The target was the blue (Type 1) copper domain-containing protein from Natrialbaceae.

Target sequence: MASNRSGRRAFVARTGVAAVGAVSAGCLGRGGDSTGDAEADAGTDESEPVVDVAEATTNDTDPDTWASVSTIRLDAFVGGWVGVEPAHIDRVENPTLVLLEGREYEFTCENRDNVKHNLAIYDAAEEVVDELATGVVADRGETASLTVEATAEMTTYICEHQPVIQRGEIEVIDPDR

Starting minibinder: GVRIYVSPRKGYLIVIDEEHNSHTAPIPAKREKYSKEEIKAFLREAAKDPENRDLYLRALEEL

Structure prediction before any mutation:
């Protein structure tokens, strides 16, 4: 079955959960350091219903637009992923990602709502590819990262905690076409 | 406390418990936002599930 792909040990995710998010010096150096407690920022209308925050549901999937991309940044919300980088997925809900086979990408997600999230890469059988899955980020402001070498079996990036709502498509294309 | 997320477009009501787990209940999908009164009605309906009743009733009281 495709779920038992032999390559999973060869491409064990280079998890950046702690290394990327927790020690992102930029966040810790914001103004007077820990001045804007994550809890203070997260607590504005905690009791109010949260609505969809994305501005669009489709994005540019032209391979030429994706050819220079090597970093993908996403905001994690219980209502769906919201694109941040590259610019053509900014504010797009569950954007479709176009990756060139054999190229390496840095995926980073940031917890925006104090709901448990992770980031994982799935194939069409809904099984994780090459153990590419982060650990849980549970607190607003925490980040998790994966270093992903794109392979043709990848079809989906997903939060395993909201797997129906928080998932997007990956289209892997042959760069020599 | 508990928190509530509503996606009218996708037809979901989601309650986030104090351990940051999400609990999803289906609601009718529509293009417009739901009023607070409509959300309360959805919480009452979701509370008919005995496994999550206390969570949904608590969300209703906190809304």
């Amino acid at each position: 079955m495709a779920s038992n792909r032999s390559g999973r040990r060869a491409f064990v995710a280079r998890t950046g959960v702690a290394a990327v998010g927790a020690v992102s010096a930029g966040c810790l150096g914001r103004g007077g350091d820990s001045t804007g407690d994550a809890e203070a920022d997260a607590g504005t209308d905690e009791s109010e219903p949260v609505v969809d925050v994305a501005e669009a549901t489709t994005n540019d999937t032209d391979p030429d637009t994706w050819a220079s991309v090597s970093t993908i940044r996403l905001d994690a919300f219980v209502g769906g992923w919201v694109g941040v980088e590259p610019a053509h997925i900014d504010r797009v809900e569950n954007p479709t990602l176009v990756l060139l086979e054999g190229r390496e990408y840095e995926f980073t997600c940031e917890n925006r709502d104090n709901v448990k999230h992770n980031l994982a890469i799935y194939d069409a059988a809904e099984e994780v590819v090459d153990e590419l899955a982060t650990g849980v980020v549970a607190d607003r402001g925490e980040t998790a990262s994966l270093t992903v070498e794109a392979t043709a079996e990848m079809t989906t990036y997903i939060c395993e905690h909201q797997p129906v709502i928080q998932r997007g498509e990956i289209e892997v294309i042959d760069p020599d076409r | 406390g508990v928190r509530i997320y509503v996606s009218p477009r996708k037809g979901y009501l989601i309650v986030i418990d104090e351990e940051h787990n999400s609990h999803t209940a289906p609601i009718p999908a529509k293009r417009e936002k739901y009023s607070k009164e409509e959300i309360k009605a959805f919480l009452r309906e979701a509370a008919k599930d005995p496994e999550n009743r206390d969570l949904y009733l608590r969300a209703l009281e906190e809304l």

All structures and binding effects here were predicted by computation, and none was measured in an experiment.

## Mutant 1: R3H

R3H, in the binder's first strand, ranked lower than the starting design. The arginine had formed a salt bridge with target E46, rested against N114 and hydrogen-bonded to the backbone of D113 and N114. With histidine, the binder could not be placed reliably. The shorter, mostly neutral side chain was probably unable to reproduce those interactions.

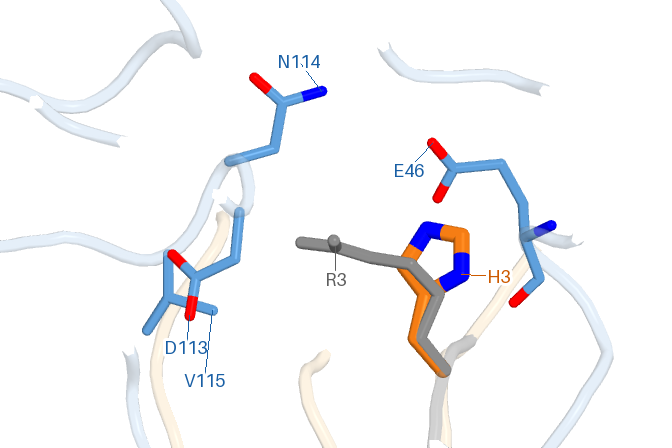
R3H overlaid on the earlier pose near target E46, D113 and N114, with the old side chain gray, the new one orange and target residues blue. Dashes in these pictures mark polar contacts in a single prediction; the text follows the consensus of the predictions, so the two can differ.

## Mutant 2: A25I

A25I, in the third strand, scored above the starting design and became the running best. Neither alanine nor isoleucine touched the target consistently, so contacts did not explain the gain. Isoleucine's β-branched side chain suits strands and may have steadied the binder's own sheet.

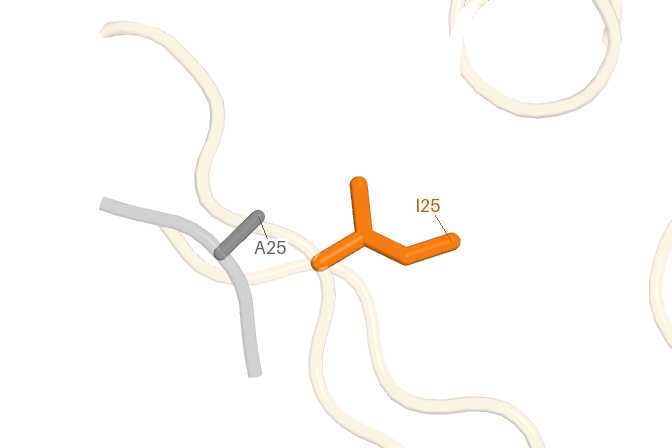
A25I, with no target residue close enough to be drawn.

## Mutant 3: Y5L and S22Y

Combining Y5L in the first strand with S22Y in the third gave a mutant that ranked far lower than the running best. Binder Y5 had lain against target V78, and S22 had hydrogen-bonded to Q162. The mutant's binding position was uncertain. Tyrosine may have been too bulky for the serine's place, but the two replacements could not be judged separately.

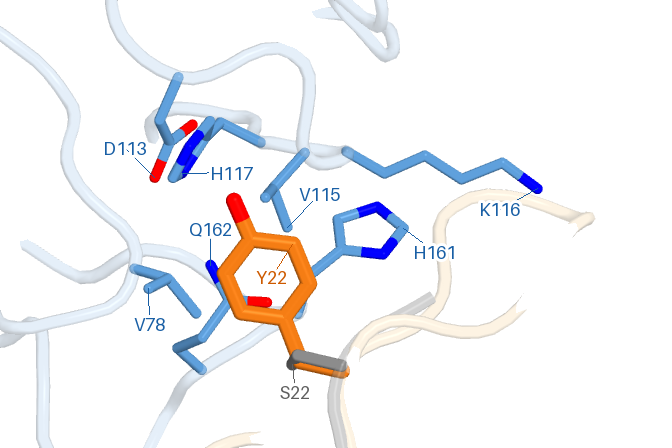
S22Y overlaid on the earlier pose near target K116, H161 and Q162.

## Mutant 4: R3F

With R3F, the design was expected to be a much weaker binder than the running best. Binder R3 had touched target E46 and N114 and bonded to the D113 and N114 backbone, whereas the mutant had no dependable pose. Phenylalanine's side chain cannot donate hydrogen bonds, which likely made it a poor match for this polar patch.

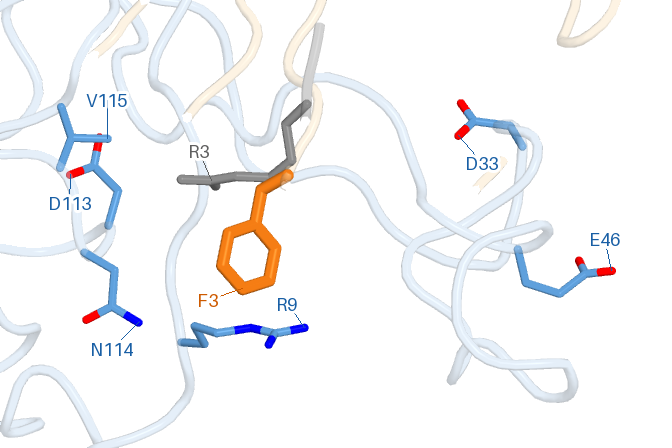
R3F with target E46, D113, N114 and V115.

## Mutant 5: R3D and Y5W

The first-strand pair R3D and Y5W scored far below the running best. No trustworthy complex emerged to replace the contacts of binder R3 around target N114 or of Y5 with V78. Aspartate could have been repelled by the acidic target residues E46 and D113, and tryptophan could have crowded V78. Either or both may have been responsible.

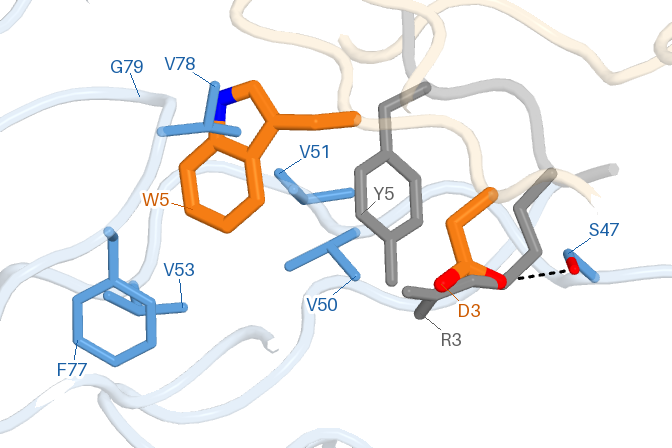
Y5W and R3D, shown with target V50, F77, V78 and G79.

## Mutant 6: I16L

I16L, in the second strand, ranked far lower than the running best. Leucine still touched target V115, as isoleucine had, but the binder moved. Its R3 stopped resting against target E46 and N114, and its H20 drew away from V115. Since the two side chains are isomers, shape was the likely issue: isoleucine's branching may have set the sheet against the target more precisely.

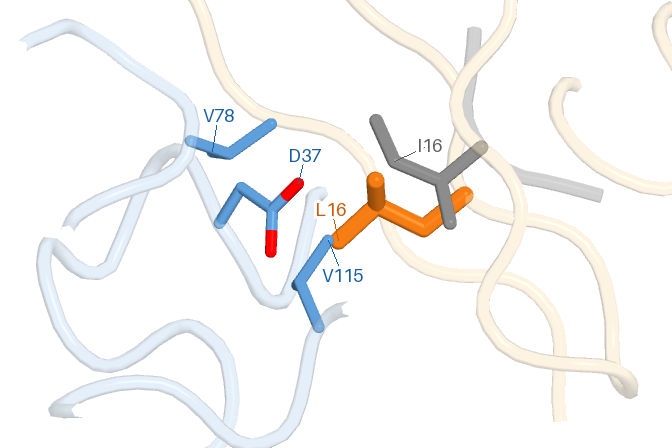
I16L with target V78 and V115.

## Mutant 7: I4N and I14M

I4N in the first strand and I14M in the second together scored about level with the running best and were not kept. Binder I4 had only grazed target E48, and asparagine made no lasting contact. Methionine retained isoleucine's hydrophobic contacts with target V78 and I165 and also reached Q162.

As the pose adjusted, binder R9 traded its salt bridge with target E93 for one with E48, K10 met V50, and S22 bonded to the H161 backbone, while R3 left E46. Gains and losses may have cancelled out.

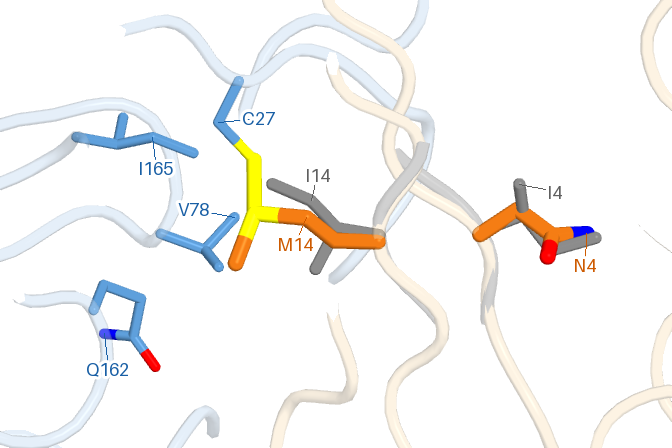
I14M and I4N, with the old binder overlaid on the new pose near target V78, Q162 and I165.

## Mutant 8: R9N

R9N, in the loop after the first strand, was expected to be a weaker binder than the running best. Arginine had formed a salt bridge with target E93, while the shorter, neutral asparagine found no regular partner. The binder also slid, separating its R3 from target E46. In this pose, the lost bridge, the movement or both may have accounted for the drop.

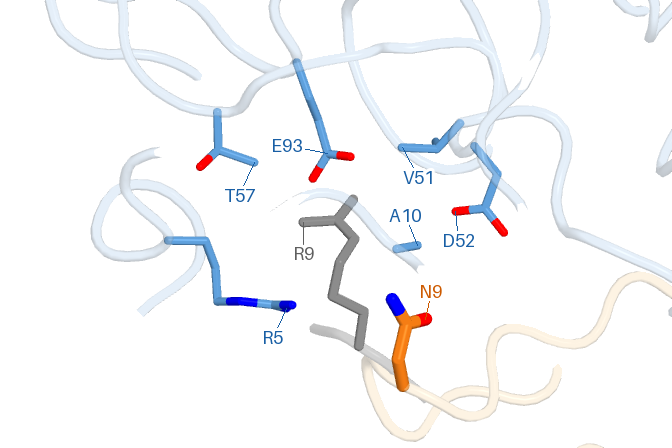
R9N with target V51, D52 and E93.

## Mutant 9: R3Q

The replacement R3Q ranked lower than the running best. The binder shifted, and glutamine kept none of arginine's contacts with target E46, D113 or N114. Glutamine can donate hydrogen bonds, so polarity alone seemed insufficient. Together with the histidine and phenylalanine mutants, this suggested that the site favored arginine's reach and charged, hydrogen-bonding tip.

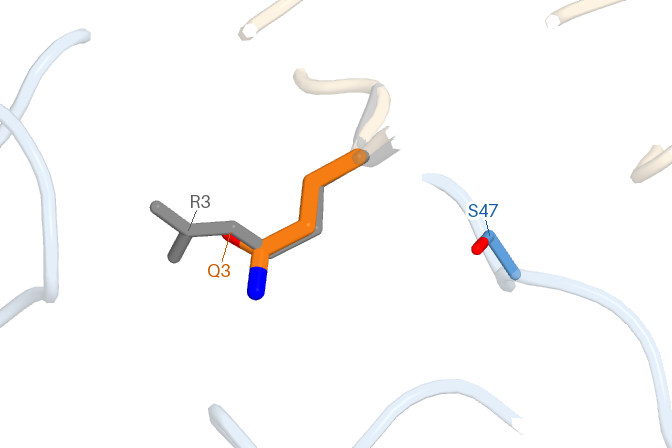
R3Q, with the old binder overlaid on the new pose near target S47.

## Mutant 10: V6L

V6L, in the first strand, scored below the running best. Valine had only brushed target V50, whereas the leucine's backbone hydrogen-bonded to the backbone of P49 and V51. The accompanying shift cost binder R3 its contact with target E46. The new bonds apparently did not compensate for the changed fit, and leucine's lower strand preference may also have mattered.

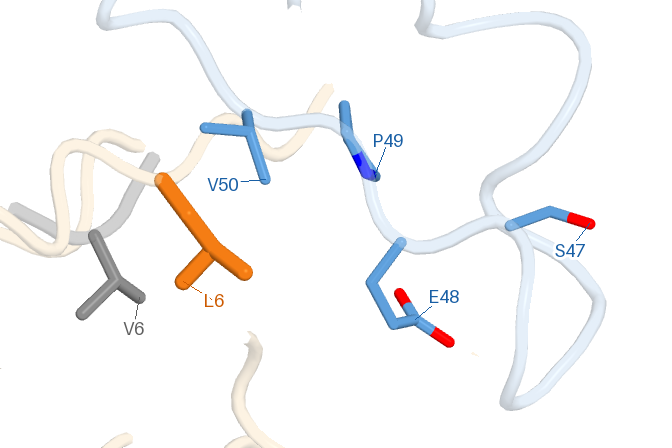
V6L with target E48, P49 and V50.

## Mutant 11: Y12D

Y12D, in the second strand, was expected to be a far weaker binder than the running best. The tyrosine ring had covered target I165, and with aspartate the binder's placement became unreliable. A short, charged side chain was probably ill suited to this hydrophobic surface, where burial would strip away its water without offering a partner.

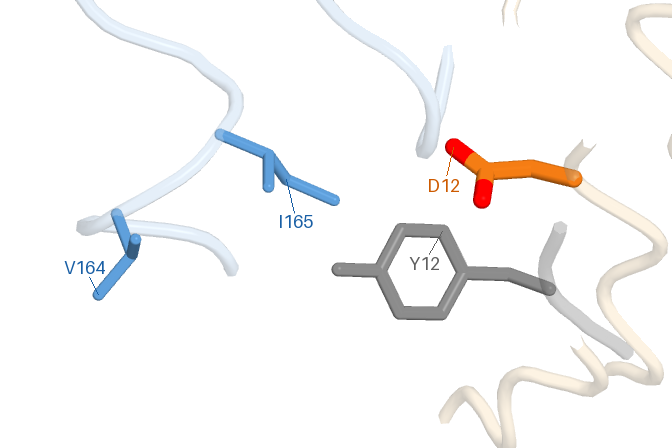
Y12D with target V164 and I165.

## Mutant 12: S7L

S7L, in the first strand, ranked higher than the running best and took its place, joining A25I. Serine had made no persistent contact in that design. Leucine nestled against target V50 and I165, and the complex adopted a different pose. The larger nonpolar side chain plausibly linked these two hydrophobic residues, which lie far apart in the target's sequence.

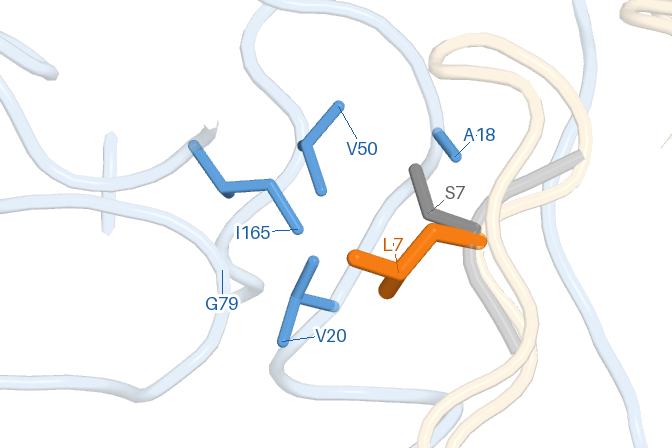
S7L, with the old binder overlaid on the new pose near target V50, G79 and I165.

## Mutant 13: Y5V and H20Q

Y5V in the first strand and H20Q in the third together scored above the running best, and both were carried forward. The pose changed again. Tyrosine had touched target V23, S24 and V78, while valine kept only V78.

Glutamine preserved histidine's hydrogen bonds to target D139 and to the backbone of N114, K116 and A138. It still lay against N114 and V115 and now also pressed against A138. A compact strand residue at 5 or a more flexible polar one at 20 could have helped, but neither was tested alone.

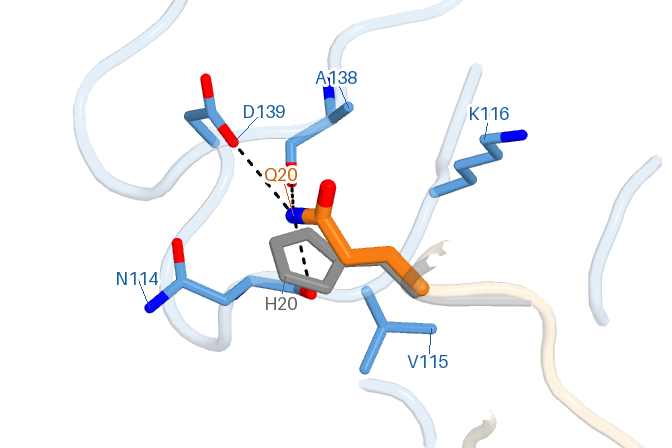
H20Q, with the old binder overlaid on the new pose near target N114, V115, K116, A138 and D139.

## Mutant 14: R9D

The loop replacement R9D ranked about the same as the running best and was not adopted. Arginine had by now formed a salt bridge with target E48 and hydrogen bonds to the backbone of D45, E48 and P49. Aspartate held no stable contact, and the pose was different. The contacts did not explain why charge reversal was tolerated when R9N had scored lower, though the intervening replacements may have reduced the binder's reliance on this position.

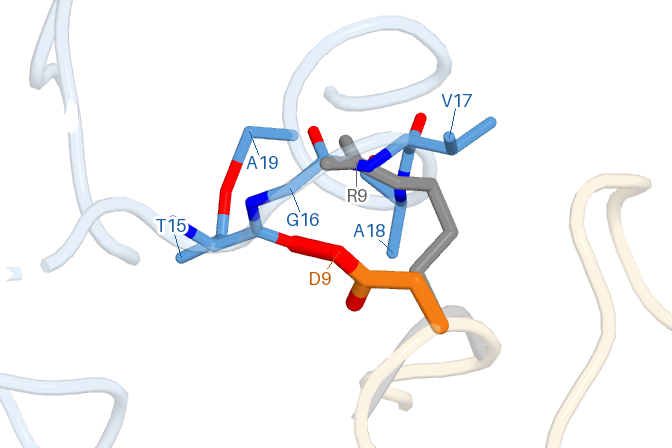
R9D, with the old binder overlaid on the new pose near target residues T15 to A19.

## Mutant 15: K10L and Q20F

K10L in the loop and Q20F in the third strand scored roughly even with the running best, which stayed unchanged. Leucine kept lysine's contact with target V50 but lost its salt bridge with E93 and hydrogen bond to the G79 backbone. Phenylalanine lost glutamine's side-chain hydrogen bonds but stayed against target N114, V115 and A138 and kept the backbone pairing with K116.

In the shifted pose, binder L7 and I14 left target I165, and R9 lost its bond to D45. Nonpolar contact at 10 and 20 may have offset these losses.

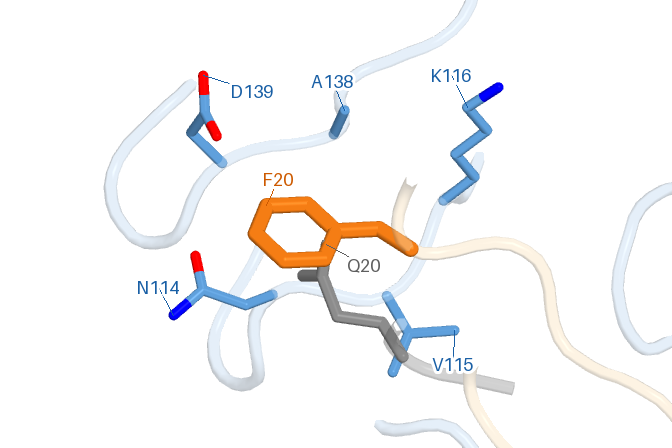
Q20F with target N114, V115, K116, A138 and D139.

## Mutant 16: K10Y and N21P

With K10Y in the loop and N21P in the third strand, the design ranked far lower than the running best. Binder K10 had engaged target V50, G79 and E93, and N21 had hydrogen-bonded to K116. The mutant could not be positioned with confidence. Proline lacks a backbone NH and may have distorted the strand beside Q20, though the bulky tyrosine could also have been responsible.

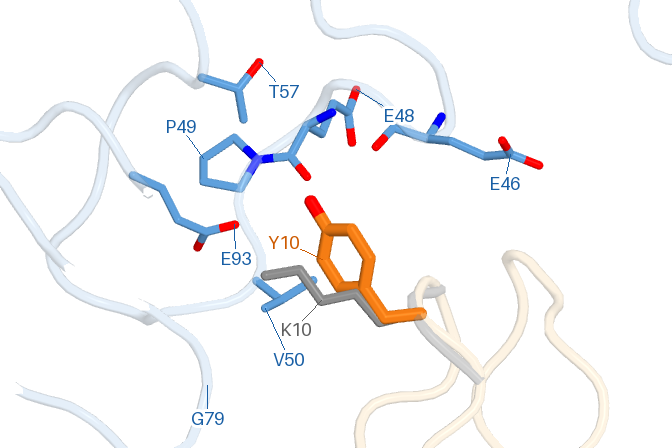
K10Y overlaid on the earlier pose near target V50, G79 and E93.

## Mutant 17: K10S

K10S was expected to be a much weaker binder than the running best. No well-defined pose remained once lysine's contacts with target V50, G79 and E93 were removed. Leucine had been tolerated here alongside Q20F, so the charge was probably not the whole explanation. Serine also lacks the aliphatic length that let both lysine and leucine reach V50.

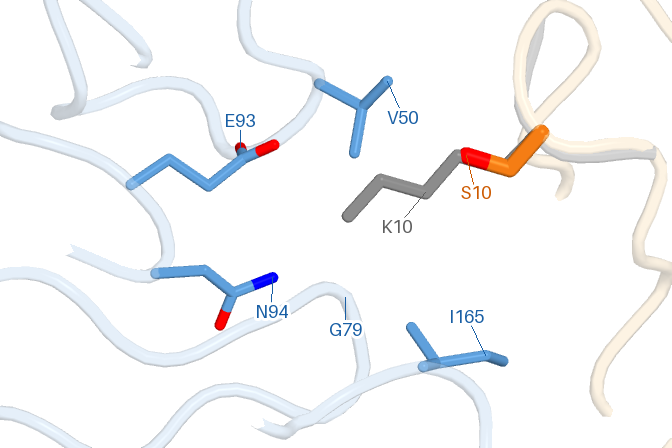
K10S overlaid on the earlier pose near target V50, G79, E93 and I165.

## Mutant 18: I16Y

I16Y, in the second strand, scored far below the running best. Isoleucine had fitted against target V115, while the tyrosine mutant's docking was uncertain. As both leucine and tyrosine fared much worse, this position seemed to favor a compact, β-branched side chain.

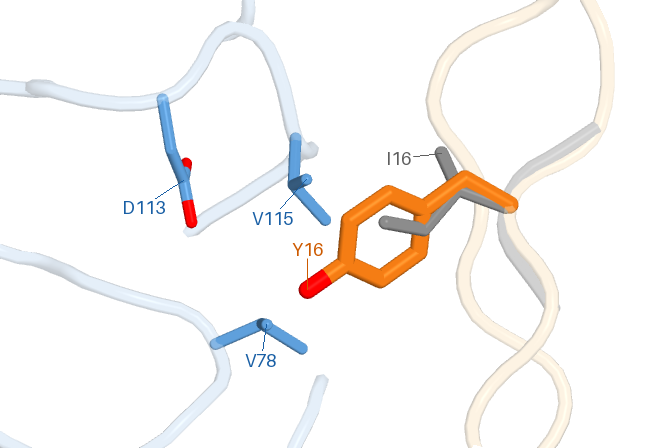
I16Y overlaid on the earlier pose near target V78, D113 and V115.

## The overall best design

Mutant 13 was the overall best, carrying Y5V, S7L, H20Q and A25I. It ranked far higher than the starting design, and its interface was predicted with confidence.

Final sequence: GVRIVVLPRKGYLIVIDEEQNSHTIPIPAKREKYSKEEIKAFLREAAKDPENRDLYLRALEEL

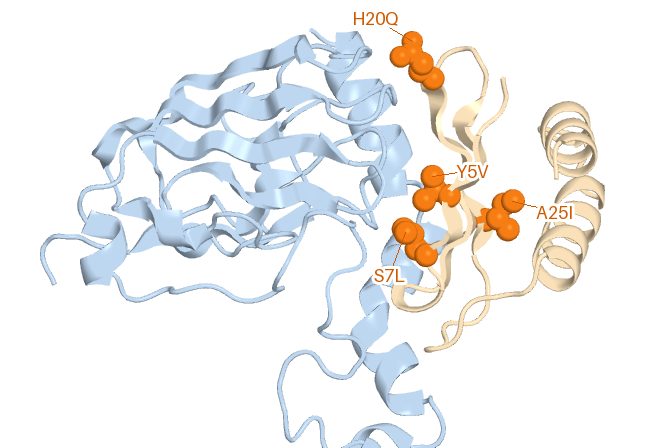
The final complex, with the target pale blue, the binder pale orange and side chains that differ from the start as orange spheres.

## What the target wanted from a binder

The predictions favored a sheet with a hydrophobic face: binder L7 against target V50 and I165, Y12 over V164 and I165, V5 and I14 against V78, and I16 against V115. Isoleucine at 25 also helped, apparently indirectly.

Around that face, they favored arginine at 3 for bonding to the target's D113 and N114 backbone, and a long aliphatic chain at 10 to reach V50, with lysine also pairing with E93. Binder Q20, N21 and S22 supplied polar contacts with the target's N114 to K116 stretch, A138, D139 and Q162. Position 9 appeared negotiable in the final design, as did 20 when changed together with 10.

The replacements to avoid, by these predictions, were any of those tried at R3 or I16, aspartate at 12, serine at 10 and leucine at 6. Tyrosine at 10 or 22, proline at 21, and leucine or tryptophan at 5 remained suspect, having appeared only in pairs that scored far below the running best.